User: The target is a SnoaL-like polyketide cyclase from Pseudomonadota: MDRRHLLAGFSLAGLAAQALSSPAANAQEPSAGRQLIDKFAATLSAHDIEAFAALFADSYVNHQVSAAAPVPTSIPPKKASVGFFAARLKGLPDLRVTVEVELATNDMAAASFLYEGTHTATYLGVPATGRRLRFTSCDIFRIADGKFTEHWGMGDIAGVMAQLKG
The starting design is an 88-residue minibinder: MKLEVYFNDDLSDEDREIIEEVLEKLSGGKFSLEEFLEFLKKRPLDRRMINKLFSLLLAFYMKEGISPEELMKAFKAFEEFFKEKEER

Co-folded model of the target and the binder:
């Protein structure tokens, strides 16, 4: 398919205005990638770590580059990622995750997420501060068989630490 | 391949115009990573908006078939961009 033909069918100006004014219509989108991105945010917002973990294939590979939170090499990547988010849910018991931008194909998905929560338990080694945290991530996933199999991304860990320290 | 683009939050008119400009430049095929980073520097954008714009760049890379190596380079450059912005 011609790339210009595909883009012409989904003009941002018209499509963006329509999509942004109708969140319920966006919740009914059929692509596997979009469904997984929506469930990523929804399962974390529901504090359902088991449902969250189920979104990831056992073969999951994480290519995230972060000096502040390097990827462990001693445990399976799925377990490492699930543990990372479990710690976030523990530190921020009122965590809400919003999908701000989502882009999906049959085998890839990209998203920006907004994380909001109150720091009421130890998180990243910092005892509860009572501070309201607000931070973002940008993520790309490969998808197979209705599950995330691979991830590239960047989270704002340095920004989170700055908010925790004041 | 089908690319679905959705924005799931309230956007100001100014933010929509910036997004449209970025998509127009990406569609024109002459918007390098370096030019994108310069575009961001010229505007008083908050981190949330910058993150959205970078997600659009990455989606366009996804559509064009960018290699995993080039994708990692883009993320590293973006991380460095934020370090410089926040340090100064």
């Amino acid at each position: 398919m011609d790339r210009r033909h595909l883009l012409a069918g989904f003009s941002l100006a018209g499509l963006a205005a329509q999509a942004l004014s109708s969140p319920a219509a966006n919740a009914q989108e059929p692509s596997a990638g979009r469904q997984l991105i929506d469930k990523f945010a929804a399962t974390l917002s529901a504090h359902d770590i088991e449902a969250f973990a189920a979104l990831f294939a056992d073969s999951y590979v994480n290519h995230q580059v972060s000096a502040a939170a390097p990827v462990p090499t001693s445990i399976p990547p799925k377990k490492a990622s699930v543990g990372f988010f479990a710690a976030r849910l523990k530190g921020l018991p009122d965590l809400r995750v919003t999908v701000e931008v989502e882009l999906a194909t049959n085998d890839m998905a990209a998203a920006s997420f907004l994380y909001e929560g109150t720091h009421t338990a130890t998180y990243l080694g910092v005892p509860a501060t009572g501070r309201r945290l607000r931070f973002t991530s940008c993520d790309i996933f490969r998808i197979a068989d209705g599950k995330f199999t691979e991830h590239w991304g960047m989270g704002d860990i340095a920004g989170v630490m700055a908010q925790l320290k004041g | 391949m089908k690319l679905e683009v959705y924005f799931n939050d309230d956007l100001s008119d100014e933010d929509r115009e910036i997004i449209e400009e970025v998509l127009e430049k990406l569609s024109g095929g002459k918007f390098s990573l370096e030019e994108f980073l310069e575009f961001l520097k010229k505007r008083p954008l908050d981190r949330r908006m910058i993150n959205k714009l970078f997600s659009l760049l990455l989606a366009f890379y996804m559509k064009e078939g960018i290699s995993p190596e080039e994708l990692m380079k883009a993320f590293k450059a973006f991380e460095e961009f934020f370090k410089e912005k926040e340090e100064r």
Where do they meet?

Model: The binder's strand pairs with the target's E100, E102 and A104, while its third and fourth helices cover a sheet surface including target C138, I140, W152 and M154. Every structure and binding verdict here is computed, not measured.

User: Predict how E to S at position 64 with E to W at position 79 shifts affinity.

Model: Sharply downward, by prediction. In the binder's helices, E64 has no lasting contact and E79 grazes target V65 and M154. Tryptophan may crowd that edge, but the mutant has no reliable placement to inspect.

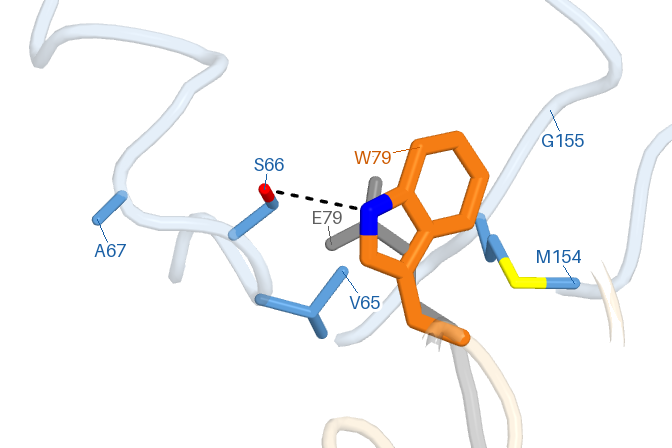
E to W at position 79 near target V65 and M154, with old side chains gray, new ones orange and target residues blue. In every panel, a dashed line is a polar contact in that particular model; the text follows the consensus of the predictions, so the two can differ.

User: Consider S to H at position 55 with P to G at position 68. What happens to binding?

Model: Predicted binding falls, and the pose becomes uncertain. S55, in helix three, skims target A111 and S112; P68 skims target W152. Histidine may be too bulky, or glycine may loosen helix four.

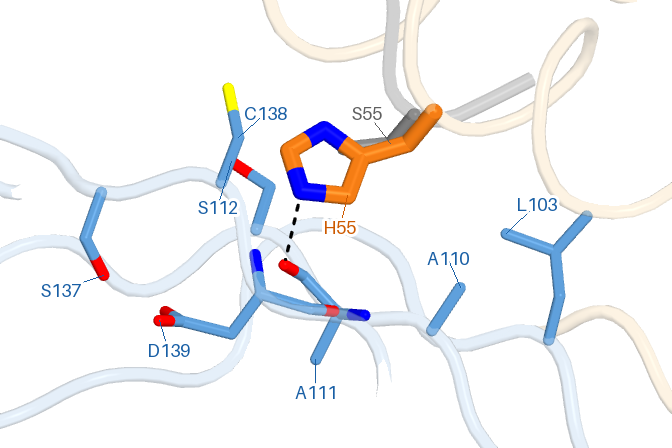
S to H at position 55 near target A111 and S112.

User: Is D to P at position 9 with A to G at position 59 worth synthesizing?

Model: Likely yes: predicted binding improves greatly, making this the working design. Proline removes a loop charge near target E100, plausibly relieving repulsion. Glycine eases off target L103 and the pose shifts, so either mutation could be responsible.

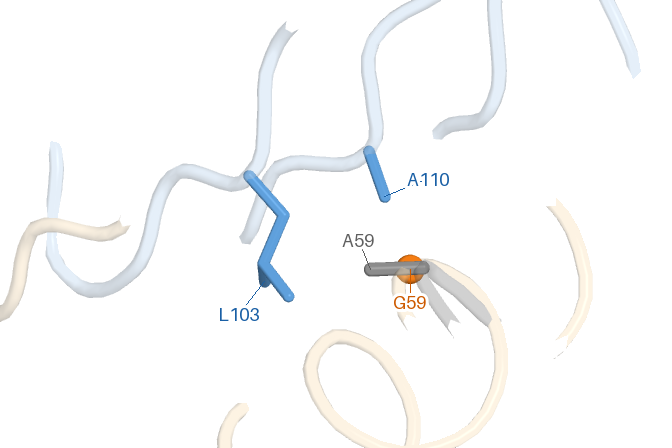
A to G at position 59 beside target L103 and A110.

User: True or false: Y to F at position 6 with F to L at position 7 weakens binding.

Model: False; predicted binding is roughly equal, so the working design stays. These strand residues keep their backbone pairing with target E102 and packing against target V101, respectively. The tyrosine hydroxyl seems dispensable.

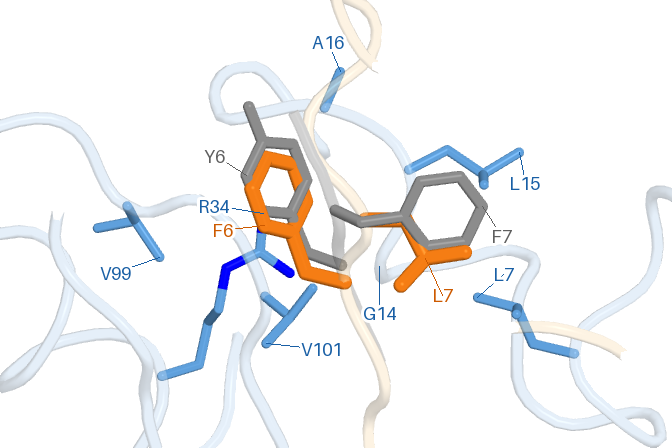
Y to F at position 6 and F to L at position 7 near target V99 and V101.

User: Evaluate P to A at position 9 with R to Y at position 16.

Model: Predicted affinity decreases. Neither original residue holds a steady contact. Tyrosine, in helix one, reaches target R4, but binder K52 loses its salt bridge to target E100. Losing proline's rigidity might also matter.

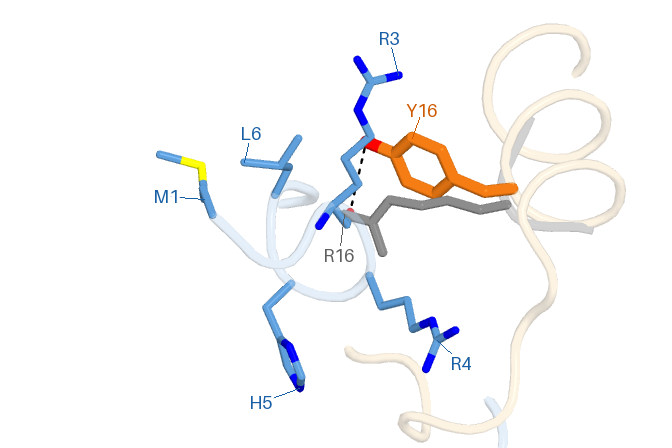
R to Y at position 16 near target R4.

User: Which way does K to E at position 2 with V to M at position 5 move affinity?

Model: Likely upward, and this becomes the working design. Position 2, in a loop, still only brushes the target, while methionine keeps valine's strand contact with target L103. Binder E20 picks up target S11, but the contacts offer no clear explanation.

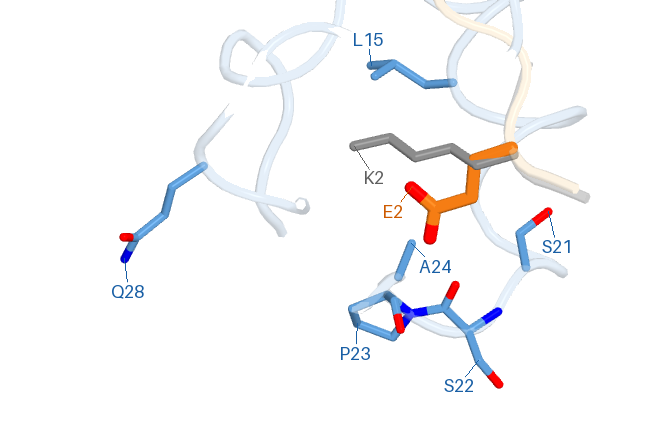
K to E at position 2 near target S22.

User: Consider E to Q at position 2 with R to I at position 16. Is binding raised, lowered or preserved?

Model: Preserved, in the model, and neither is kept. Position 2 remains peripheral and position 16 makes no steady contact, so neither charge appears essential.

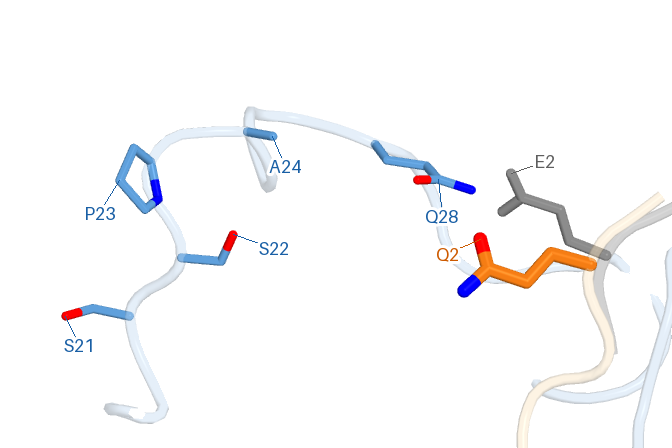
E to Q at position 2 near target S22 and P23.

User: Should I synthesize R to E at position 48 with F to N at position 75?

Model: No, it probably binds worse. Position 48, in helix three, trades a salt bridge with target E100 for one with target R134. F75, in helix four, covers target C138, I140, W152, G153 and M154; asparagine retains only G153. That lost hydrophobic packing is the likelier cause.

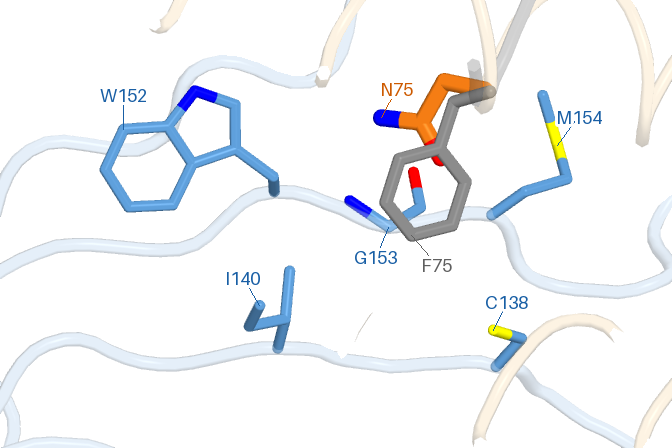
F to N at position 75 beside target I140, W152 and G153.

User: True or false: S to D at position 55 with E to Q at position 79 loosens binding.

Model: True; predicted binding is far weaker, with no dependable pose. In the working design, S55 hydrogen-bonds to the backbone of target A111 and E79 rests against target M154. Burying aspartate's charge at 55 is plausibly costly.

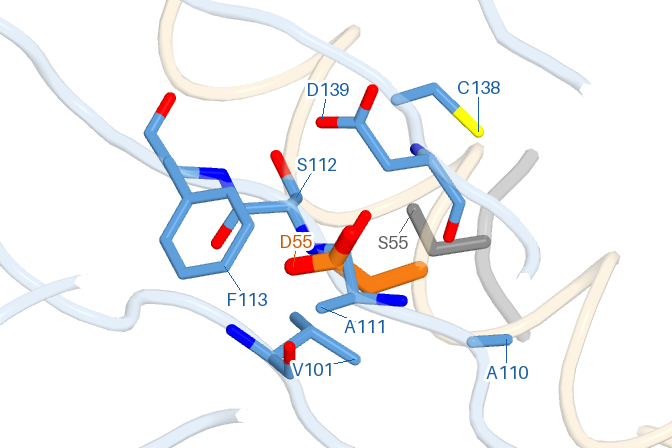
S to D at position 55, overlaid on the earlier pose, near target A111 and S112.

User: Evaluate Y to S at position 6 with L to K at position 58.

Model: Predicted affinity plunges, and no convincing complex emerges. Y6 lies against target V99, and L58, in helix three, against target I140. Lysine would bring charge onto a greasy surface, though this pair cannot separate the causes.

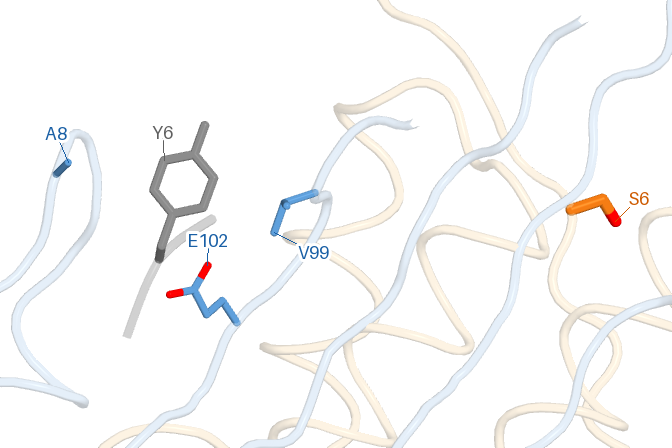
Y to S at position 6, overlaid on the earlier pose, near target V99 and E102.

User: Predict the effect of S to F at position 55 with F to Y at position 75.

Model: Affinity likely drops steeply. Phenylalanine at 55 gives up the hydrogen bond to target A111 and occupies target C138 and I140, formerly covered by F75. Tyrosine at 75 moves toward target V65 and the pose shifts, suggesting crowding.

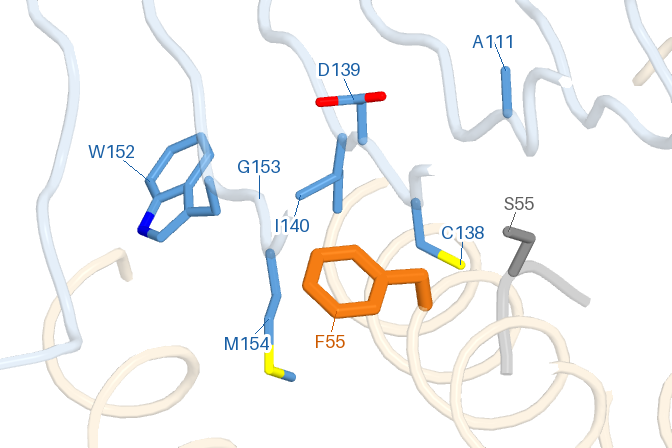
S to F at position 55 among target C138, I140 and M154.

User: Consider E to D at position 4 with R to N at position 16. How does binding respond?

Model: It is predicted to fall greatly. The shorter strand residue keeps its hydrogen bonds to target S31 and A104, and position 16 still lacks steady contacts. Binder R47 loses a hydrogen bond to target G155, but that hardly explains so large a drop.

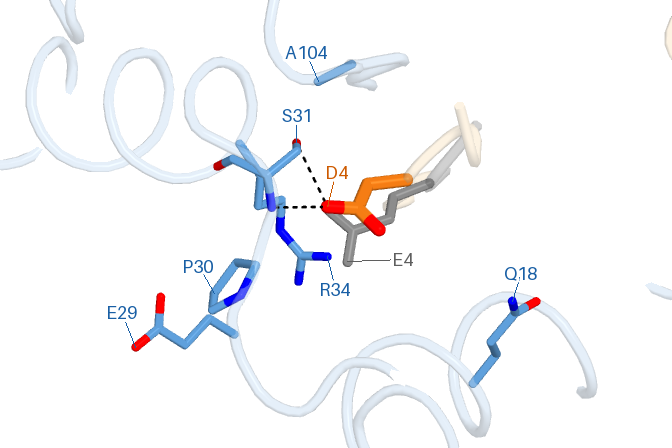
E to D at position 4 near target S31, R34 and A104.

User: Is E to D at position 24 with R to L at position 48 worth making?

Model: Probably not; predicted binding is about unchanged. Position 24, in helix one, goes from no contact to grazing target A8 and F10. Leucine forfeits the salt bridge to target E100 but packs against E100 and T136 and avoids repelling R134, perhaps an even trade.

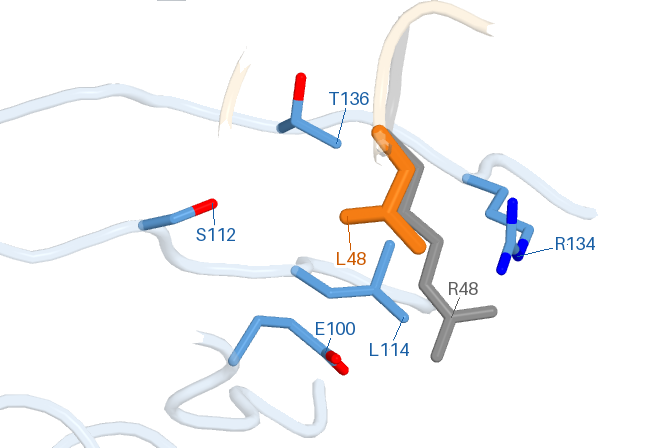
R to L at position 48 near target E100, R134 and T136.

User: True or false: I to V at position 66 with L to E at position 71 weakens binding.

Model: True, as modelled. Loop position 66 loses only a glancing contact with target R142. L71, in helix four, leans on target W152, which glutamate abandons; charge probably suits this hydrophobic patch poorly.

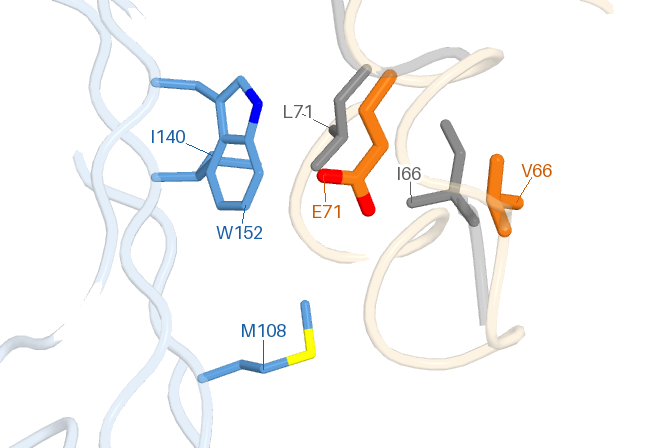
L to E at position 71 and I to V at position 66 near target I140 and W152.

User: Evaluate L to G at position 3 with E to K at position 4.

Model: Predicted affinity decreases severely, leaving no trustworthy pose. L3, just before the strand, packs against target L103 and A104; E4 hydrogen-bonds to target S31 beside R34. Glycine removes that packing, and lysine may repel the arginine.

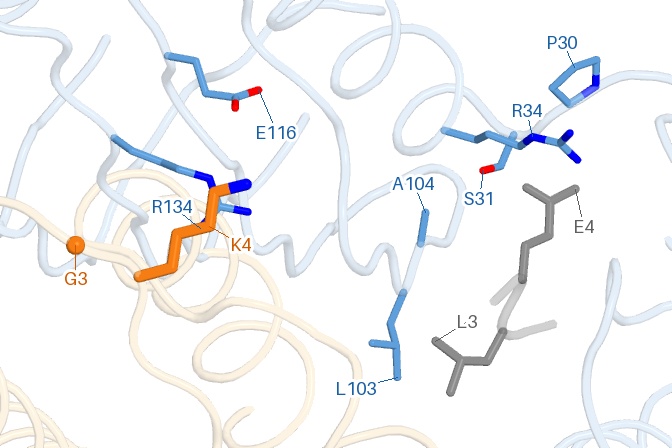
L to G at position 3 and E to K at position 4, overlaid on the earlier pose, near target S31, R34 and L103.

User: Predict where F to I at position 7 with S to E at position 27 takes affinity.

Model: Likely upward, giving a new working design. Position 7 switches from target V101 to target L12, and position 27, in helix one, gains a contact with target L7. Isoleucine's preference for strands may help, as binder N8 adds a hydrogen bond to target V99, but neither mutation is isolated.

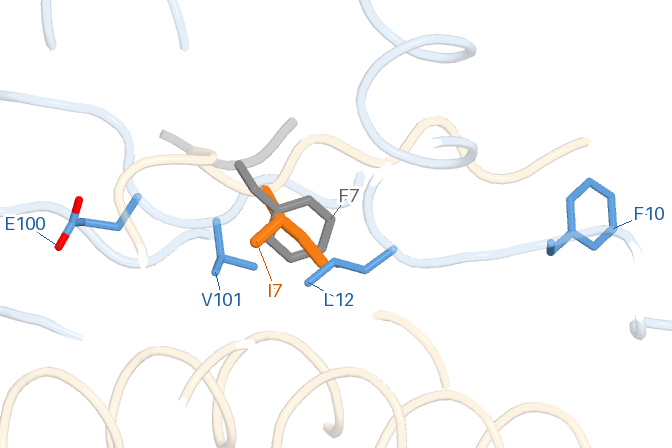
F to I at position 7 near target L12 and V101.

User: Consider Y to S at position 6 with P to A at position 68. What does that do?

Model: It is predicted to preserve binding, so the working design stays. Serine loses target V99 but keeps backbone pairing with target E102, and alanine, like proline, touches target W152. This points to lysine at 58 in the earlier collapse, although the background differs.

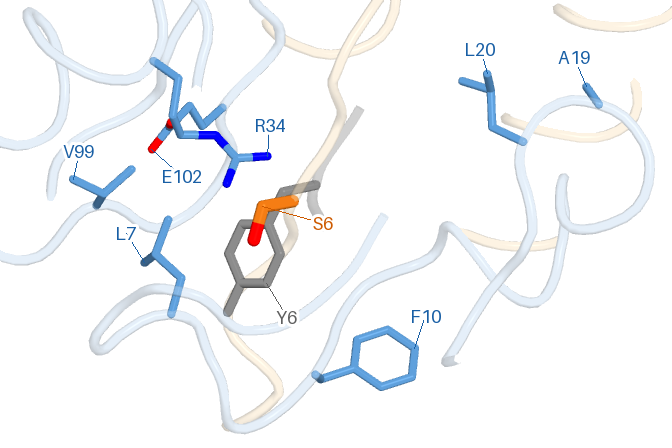
Y to S at position 6 near target V99 and E102.

User: Which design is best overall, and what does this target want?

Model: The best, predicted to bind far better than the start, carries binder E2, M5, I7, P9, E27 and G59: MELEMYINPDLSDEDREIIEEVLEKLEGGKFSLEEFLEFLKKRPLDRRMINKLFSLLLGFYMKEGISPEELMKAFKAFEEFFKEKEER

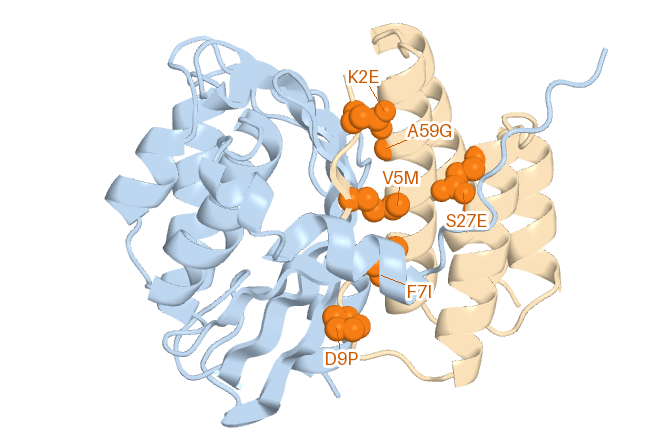
The final complex, target pale blue and binder pale orange, with changed side chains as orange spheres.

The predictions favor a binder strand paired with target E100, E102 and A104, with leucine at 3, glutamate at 4, hydrophobic residues at 5 and 7, and proline following at 9. On the helices, they favor L58, L71 and F75 over the target's I140, W152 and M154 patch, and a small, uncharged serine at 55 against target A111. Binder positions 2, 6 and 48 tolerate some variety.

They argue against bulk or charge at 55, polar replacements at 58, 71 and 75, and disturbing positions 3 and 4. Because every mutation comes paired with another, each of these preferences remains an inference.